# Antibody mutations against a Peronosporaceae polyprotein

The target is a Peronosporaceae polyprotein, possibly just one domain of it: MTPRLHEFKMDAGTAMAKHLNAFDELVVGIQKLGEPVDEARQLVVLLNSLPAEYELISSIIENAKDITLTEVKEKLLKECERL

The starting antibody Fv, numbered sequentially along each chain: VH: QVQLVESGPGRVKPSQTLSLTCTVSGDSISNYLSTWNWIRQPAGKELEWIGRIYGGGRTRYNPSLKSRVTISVDRSKNEFSLTLNSVTAADTAVYFCGRSYRSNYFDYWGQGTLVTVSS VL: AIQMTQSPSTLSASVGDRVTITCRASQDILKYLAWYQQKPGKAPKLLIYDASNLESGVPTRFSGSGSGTEFTLTISSLQPDDFASYYCQQYLLHSTFGRGTKVEIK

Co-folded model of the target and the binder:
């Protein structure tokens, strides 16, 4: 469901690994309905889902033109540990 | 080629709400890789970034203005708008809209519109 | 907020001069710095992005360098069209601008 992608948000107190699993499940579910979600769109949705404490890492990711979704997930897991 | 055009009233009374619209051509307001920004410049003073809205609808605001600012989109008209509440003379400036693409520097700017806050 | 200290505020120069403008950030901003030229009554024009990358269509006499907290814009041989104000912008977080450098004819 395309509207659900824009509404996807990280729940308060949720571990980043759990949030990333929920994100992956949402994307898989939409793709099973026949709607492809390319990597650039997935990245935007994932960054939009993050609460304010991730604003700095999100800005760094936005400016990194060649970063992959896998690298982003790794950076978000590290940032969660730092917080 | 991308073009941005600001529109709105040139004069706003103190304590009222300033509202501006930016009409975009040559790119979609919904483009995931683009962000849509408002920047202002008081006469003879520095540029100040007001905030941005992403193609997906997320907003980011300058912390010094956040309590008074709303940025929104009208996807059907390919426009985005600025609302600034409770204006004072300090809000008198030239207001620019600007685009960022895959980054947060501004590659396209509108020509700017002067907004004067006066009685 | 990340403060950008730009110097000098005003610079008097002649055609042909080498001009250097600096910006210092209050914290590490990596390479996320842009330079803009602005002429009176006009919108800013992007010159340099990511500290050192020349925007398409900008003359090669403009160059940028630096990373972290210290950045420079250099005009190798000032031309009549280069008399303008110049601004740096950090875009690591909440975009802030330097106060500007006005380059005037000597």
């Amino acid at each position: 469901m395309t509207p659900r992608l824009h509404e996807f948000k990280m729940d308060a107190g949720t571990a980043m690994a759990k949030h990333l699993n929920a994100f992956d499940e949402l994307v898989v579910g939409i793709q099973k309905l026949g709607e492809p979600v390319d990597e650039a769109r997935q990245l935007v949705v994932l960054l939009n889902s993050l609460p304010a404490e991730y604003e700095l890492i999100s800005s760094i990711i936005e400016n990194a033109k060649d970063i992959t979704l896998t690298e982003v997930k790794e950076k978000l897991l590290k940032e969660c540990e730092r917080l | 080629q991308v073009q941005l055009v600001e529109s709105g009233p040139g004069r706003v009374k103190p304590s009222q709400t300033l509202s501006l619209t930016c009409t975009v051509s040559g790119d979609s307001i919904s483009n995931y890789l683009s962000t849509w920004n408002w920047i202002r410049q008081p006469a003879g003073k520095e540029l100040e970034w007001i905030g941005r809205i992403y193609g997906g609808g997320r907003t980011r605001y300058n912390p010094s203005l956040k309590s008074r600012v709303t940025i929104s989109v009208d996807r059907s008209k390919n426009e985005f708008s600025l609302t600034l509440n409770s204006v004072t003379a300090a809000d008198t400036a030239v207001y620019f809209c600007g685009r960022s693409y895959r980054s947060n520097y501004f590659d396209y700017w509108g020509q700017g519109t002067l907004v004067t806050v006066s009685s | 907020a990340i403060q950008m200290t730009q110097s000098p505020s005003t610079l008097s120069a002649s055609v042909g001069d080498r001009v250097t403008i600096t910006c210092r950030a209050s914290q590490d901003i990596l390479k996320y710095l842009a330079w803009y030229q602005q002429k009176p009554g006009k919108a800013p024009k992007l010159l340099i992005y990511d500290a050192s990358n020349l925007e398409s269509g900008v003359p090669t006499r403009f160059s940028g360098s630096g990373s972290g907290t210290e950045f420079t814009l250099t005009i190798s041989s000032l031309q009549p069209d280069d008399f303008a104000s110049y601004y740096c912008q950090q875009y690591l977080l909440h975009s802030t601008f330097g106060r500007g450098t006005k380059v005037e004819i000597k």

All structures and binding effects here are computed, and only experiments could confirm them.

## Heavy G55P

What does heavy G55P do to affinity for the target? It raises predicted affinity, so the mutation is kept. Neither glycine nor proline makes steady target contact at this CDR-H2 position, but heavy Arg102 gains a salt bridge with target Asp66 and contact with Lys65, while heavy Asn104 settles against target Asn63. Proline may help indirectly by stiffening the loop.

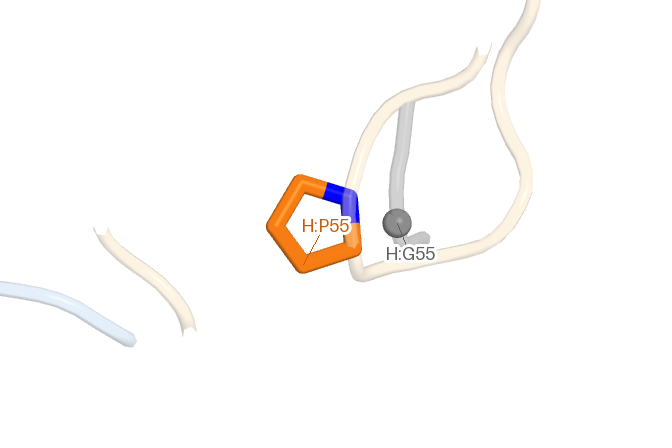
Heavy G55P, with the old side chain gray and the new orange; target residues, blue in these close-ups, are too distant to appear here. Here and below, any dashes link polar atoms that lie close in one sampled model; a bond that most other predictions lack is treated as absent in the text.

## Heavy Y32T

Does heavy Y32T raise, lower or preserve binding? It preserves predicted binding, and the best design so far stands. In CDR-H1, tyrosine lies against target Ala40, Arg41 and Val44 and hydrogen-bonds to Arg41. Threonine only grazes them, while heavy Pro55 picks up Val44. The aromatic ring seems dispensable.

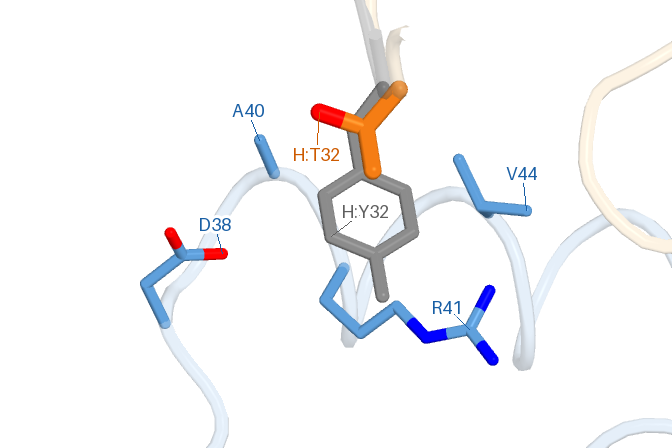
Heavy Y32T with target Asp38, Ala40, Arg41 and Val44.

## Heavy Y32D

True or false: relative to the best design so far, heavy Y32D would favor binding. True, by prediction, and it is carried forward. Aspartate keeps tyrosine's three target contacts and turns the hydrogen bond with Arg41 into a salt bridge. That pairing probably outweighs the like charge of nearby target Asp38. Elsewhere, heavy Pro55 reaches target Val44, and target Lys65 trades its salt bridge with light Asp50 for contact with light Tyr49.

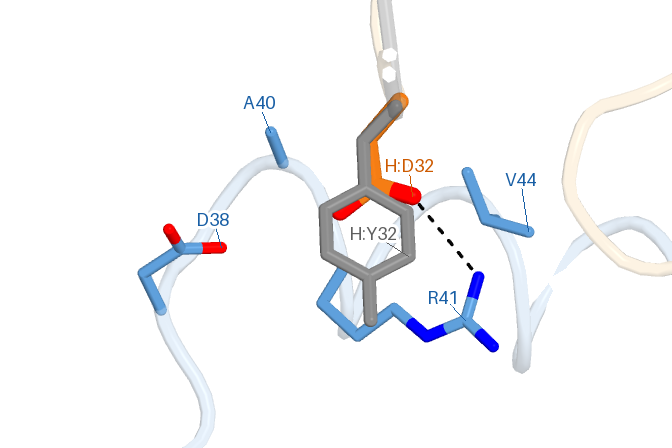
Heavy Y32D with target Asp38, Ala40, Arg41 and Val44.

## Light L93R

Suppose light L93R were introduced. What would happen to binding? It is predicted to weaken sharply, so leucine stays. This CDR-L3 leucine rests against target Glu55. Arginine forms no salt bridge with that acid and merely brushes target Leu56 and Ser59. Heavy-chain contacts with target Val44 and Asp66 also go, suggesting a wider disturbance.

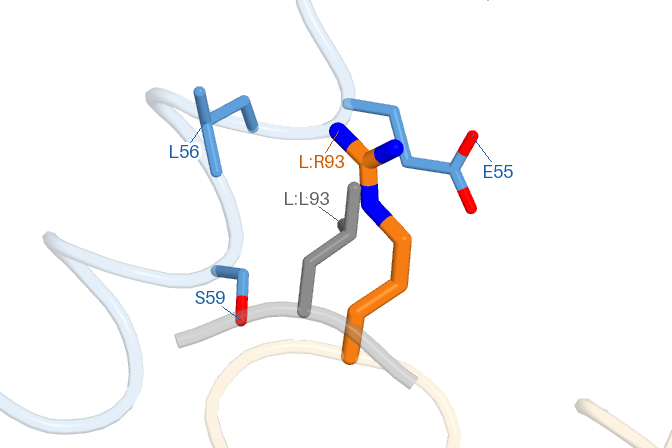
Light L93R with target Glu55, Leu56 and Ser59.

## Light L93K

Weaker or stronger: the binder with light L93K? Much weaker in the model, and it is set aside. Lysine also gives up the Glu55 contact, hardly reaching target Ser59, and the bridge to target Asp66 again disappears. Both results suggest that leucine's nonpolar fit suits this spot better than a long, positive side chain.

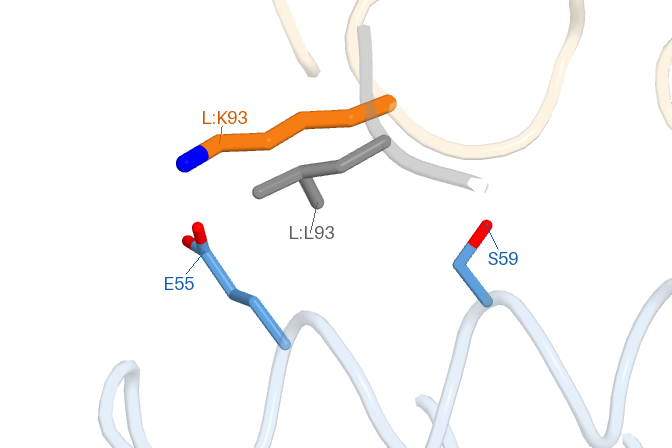
Light L93K with target Glu55 and Ser59.

## Heavy R58I

Is heavy R58I a good or bad idea for binding? A bad one, as predicted binding drops; arginine stays. From CDR-H2, arginine contacts target Leu47 and Asn48 and forms a salt bridge with Glu62. Isoleucine instead meets target His6, Val44, Val45 and Asn48. These new contacts apparently cannot replace arginine's polar interactions.

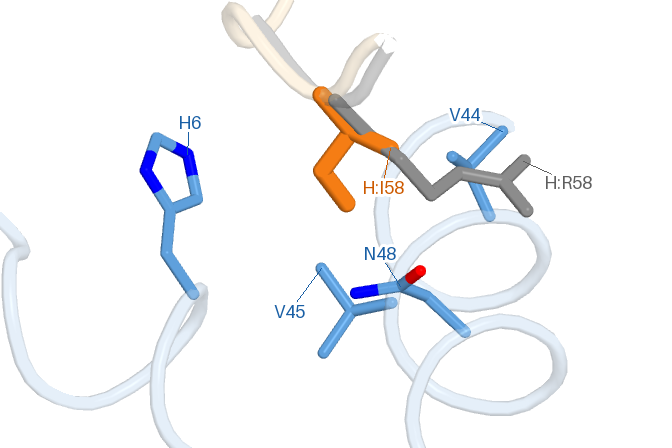
Heavy R58I, with the old binder laid onto the new pose, beside target His6, Val44, Val45 and Asn48.

## Light Y91G

What does light Y91G do to affinity? It greatly lowers predicted affinity and is not adopted. This CDR-L3 tyrosine lies against target Asn63 and makes a backbone hydrogen bond with it. The variant cannot be placed reliably on the target, so its contacts are unknown. Removing the ring may leave a gap and loosen the loop.

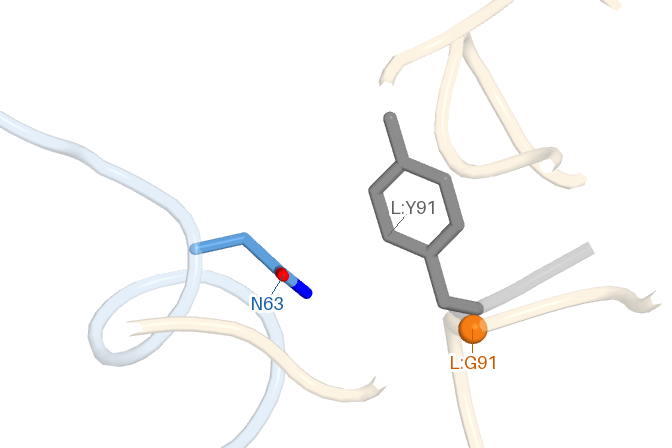
Light Y91G with target Asn63.

## Light Y49I

Does light Y49I raise, lower or preserve binding? It lowers modelled binding substantially, so tyrosine remains. This framework residue lies against target Lys65, which isoleucine scarcely reaches. Light Asp50 regains its salt bridge to that lysine, but heavy Tyr105 loses its hydrogen bond to it, and heavy-chain contacts with target Val44 go too. The ring may support neighboring loops.

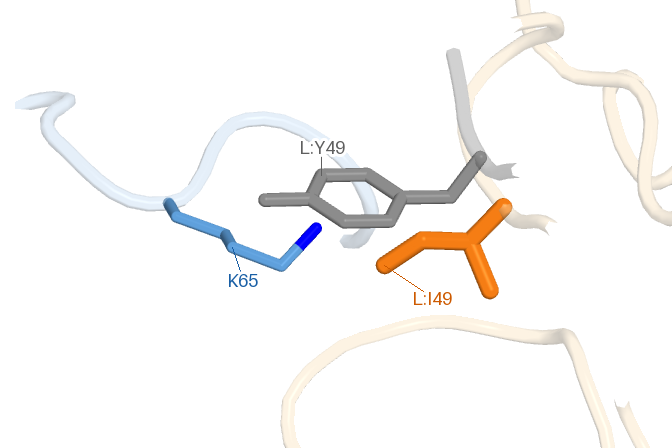
Light Y49I with target Lys65.

## Light L30T

True or false: light L30T would favor binding. False; predicted binding is essentially unaffected, and the mutation is not kept. In CDR-L1, leucine touches target Ile60, whereas the smaller threonine holds no lasting contact. This hydrophobic contact seems to contribute little.

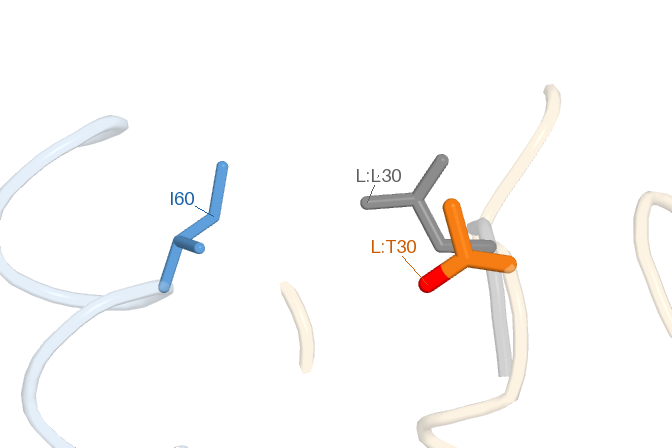
Light L30T with target Ile60.

## Heavy P55M

Suppose heavy P55M were introduced. How would binding respond? It is expected to weaken, so proline is retained. Proline now sits against target Val44, while methionine only skims target His6 and Asn48. Heavy Asp32 loses Val44 as well. A flexible side chain probably cannot reproduce proline's hold on the loop's shape.

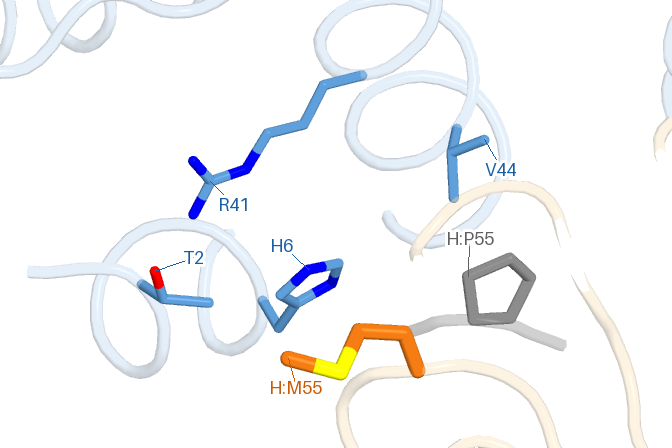
Heavy P55M with target Thr2, His6, Arg41 and Val44.

## Heavy N104Y

Weaker or stronger: the binder with heavy N104Y? Far weaker by prediction, so asparagine stays. This CDR-H3 residue hydrogen-bonds to target Glu62 and, through the backbone, to Asn63. Tyrosine keeps both bonds and adds packing against Glu62, so the local contacts do not explain the loss. Its bulk may shift the binder, since heavy Asp32 and Pro55 both leave target Val44.

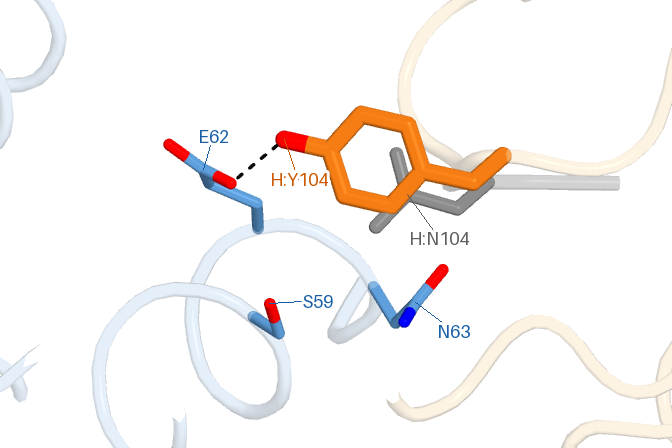
Heavy N104Y with target Ser59, Glu62 and Asn63.

## Light L92F

Is light L92F a good or bad idea for binding? Neither, really: computed binding holds steady, and leucine is kept. Both side chains reach from CDR-L3 to cover target Leu56 and Ile60, and phenylalanine adds a backbone hydrogen bond to Ser59. This greasy patch appears to accept either shape.

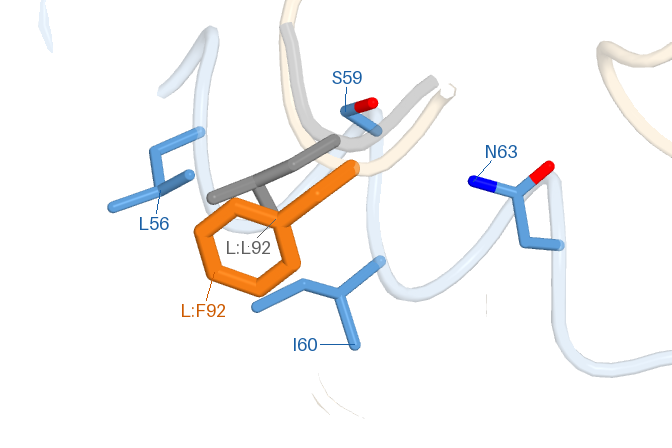
Light L92F with target Leu56, Ser59, Ile60 and Asn63.

## Heavy R58E

What does heavy R58E do to affinity? It lowers predicted affinity steeply and is discarded. Glutamate still touches target Asn48 and finds a salt bridge with Lys9, but loses arginine's Leu47 contact and Glu62 bridge. Reversing the charge near Glu62 may add to the cost of losing arginine's hydrogen-bond donors.

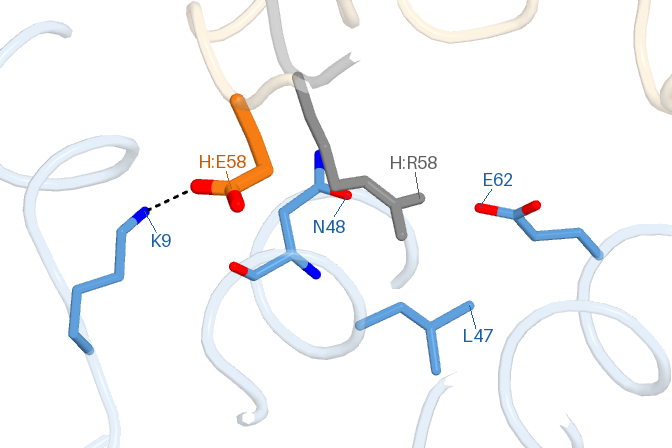
Heavy R58E with target Lys9, Leu47, Asn48 and Glu62.

## Heavy R60I

Does heavy R60I raise, lower or preserve binding? It causes a large predicted drop, so arginine remains. This CDR-H2 residue lies along target Glu55, hydrogen-bonds to Ser59 and pairs with Glu62. Isoleucine retains only a faint touch on Glu55. Short and nonpolar, it is probably a poor match for this acidic helix face.

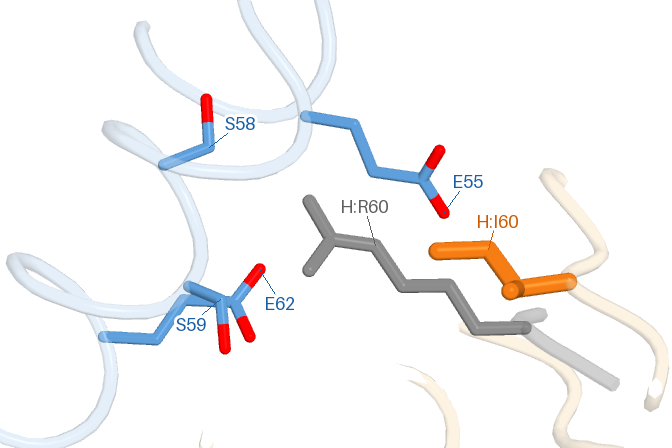
Heavy R60I with target Glu55, Ser58, Ser59 and Glu62.

## Heavy G56L

True or false: heavy G56L would favor binding. True in the model, and this variant becomes the best design so far. Glycine makes no steady contact from this CDR-H2 position, whereas leucine nestles among target Leu5, His6, Val44, Val45 and Asn48. Covering this partly hydrophobic surface likely explains the gain. It comes even though heavy Arg58 now sits near the like charge of target Lys9, and target Lys65 switches from light Tyr49 back to light Asp50.

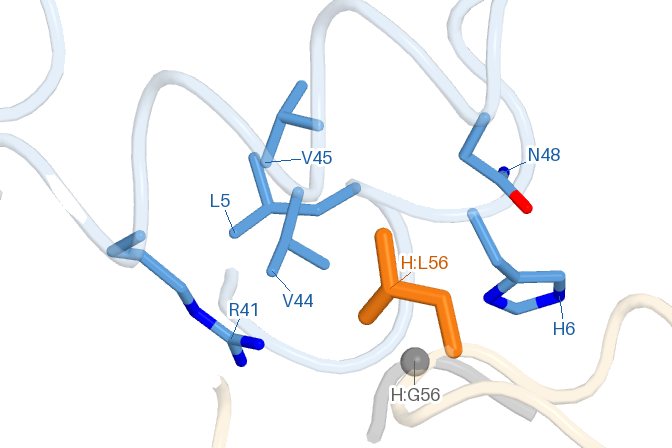
Heavy G56L with target Leu5, His6, Arg41, Val44, Val45 and Asn48.

## Heavy P55L

Suppose heavy P55L were introduced. What would happen to binding? The prediction is that it weakens, so proline stays. Leucine keeps the contact with target Val44 and adds Arg41, but heavy Asp32 loses Val44. With glycine, methionine and leucine all trailing proline, backbone restraint seems to matter more here than reach.

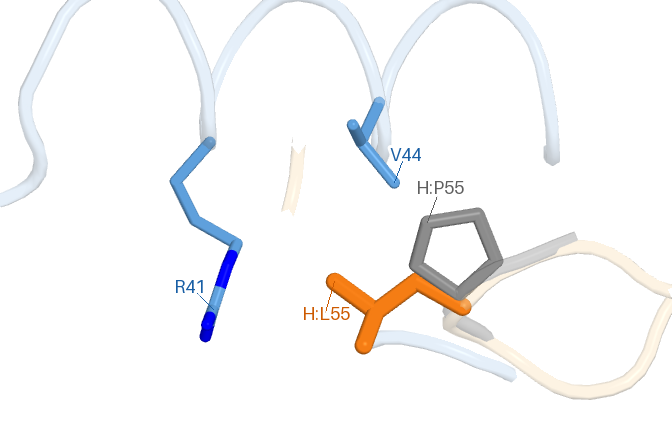
Heavy P55L with target Arg41 and Val44.

## Heavy L33F

Weaker or stronger: the binder with heavy L33F? Neither, as modelled, and the mutation is left out. In CDR-H1, phenylalanine rests on target Ala40, which leucine only grazes. Meanwhile heavy Arg102 loses its contacts with target Lys65, possibly cancelling any benefit.

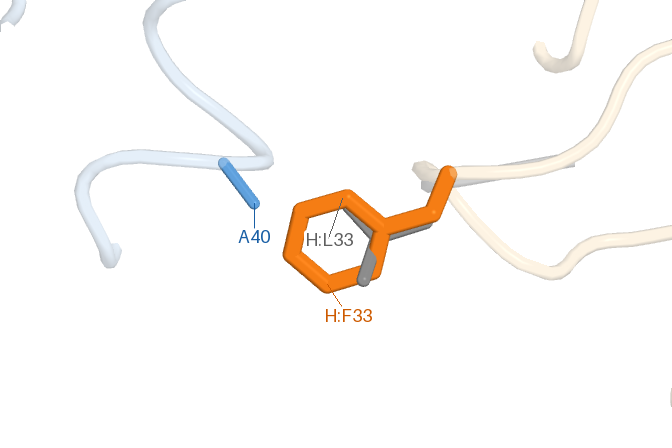
Heavy L33F with target Ala40.

## Heavy R58Q

Is heavy R58Q a good or bad idea for binding? A bad one, since expected binding falls; arginine is retained. In the best design so far, it lies against target Asn48 and hydrogen-bonds to the backbone of Leu47, Asn48 and Leu50. Glutamine avoids the like charge of target Lys9 but hardly meets Asn48. All three replacements suggest that arginine's reach and multiple hydrogen-bond donors matter here.

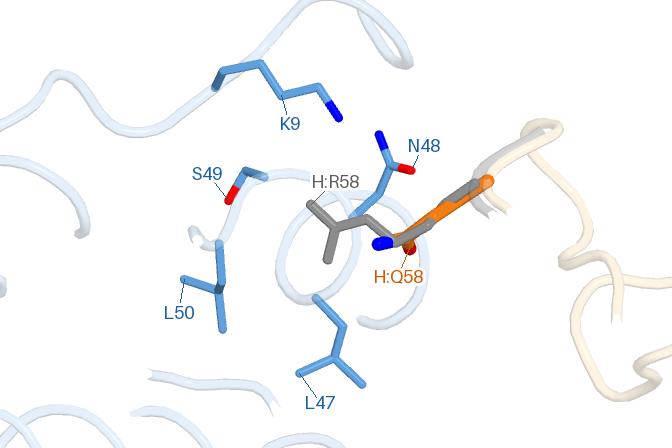
Heavy R58Q with target Lys9, Leu47, Asn48, Ser49 and Leu50.

## What this target wants from a binder

The best design overall carries heavy Y32D+G55P+G56L. It is predicted to bind far better than the starting antibody, with a confidently modelled interface.

Its sequence: VH: QVQLVESGPGRVKPSQTLSLTCTVSGDSISNDLSTWNWIRQPAGKELEWIGRIYPLGRTRYNPSLKSRVTISVDRSKNEFSLTLNSVTAADTAVYFCGRSYRSNYFDYWGQGTLVTVSS VL: AIQMTQSPSTLSASVGDRVTITCRASQDILKYLAWYQQKPGKAPKLLIYDASNLESGVPTRFSGSGSGTEFTLTISSLQPDDFASYYCQQYLLHSTFGRGTKVEIK

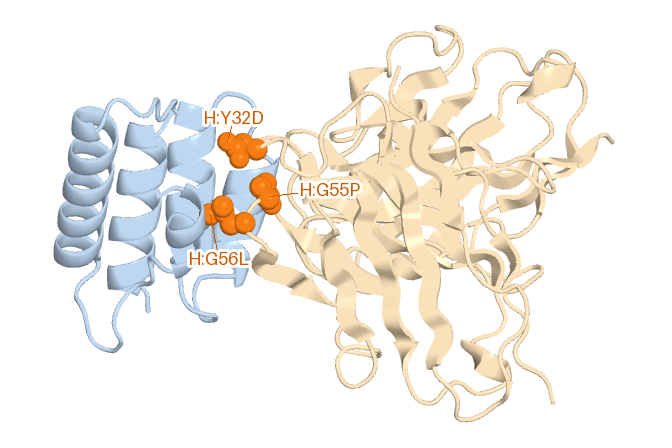
The final complex, with the target pale blue, the binder pale orange and the side chains changed from the start as orange spheres.

On the heavy chain, the predictions favor aspartate at 32 to pair with target Arg41, proline at 55, and leucine at 56 to cover the patch around target Leu5, Val44 and Val45. They also favor arginine at 58 for the target backbone near Asn48, arginine at 60 for the acidic face bearing Glu55 and Glu62, and compact, polar asparagine at 104 for Glu62 and Asn63.

On the light chain, they favor tyrosine at 91 against target Asn63, tyrosine at framework position 49, and leucine at 93 beside target Glu55 and Leu56. Light 92 accepts leucine or phenylalanine over target Leu56 and Ile60, while light 30 and heavy 33 tolerate the replacements tried.

The predictions argue against replacing heavy Pro55, Arg58 or Arg60, putting a bulky ring at heavy 104, shrinking light Tyr49 or Tyr91, or placing a positive charge at light 93. A new contact or salt bridge is no guarantee of better predicted binding, especially when it displaces an existing one.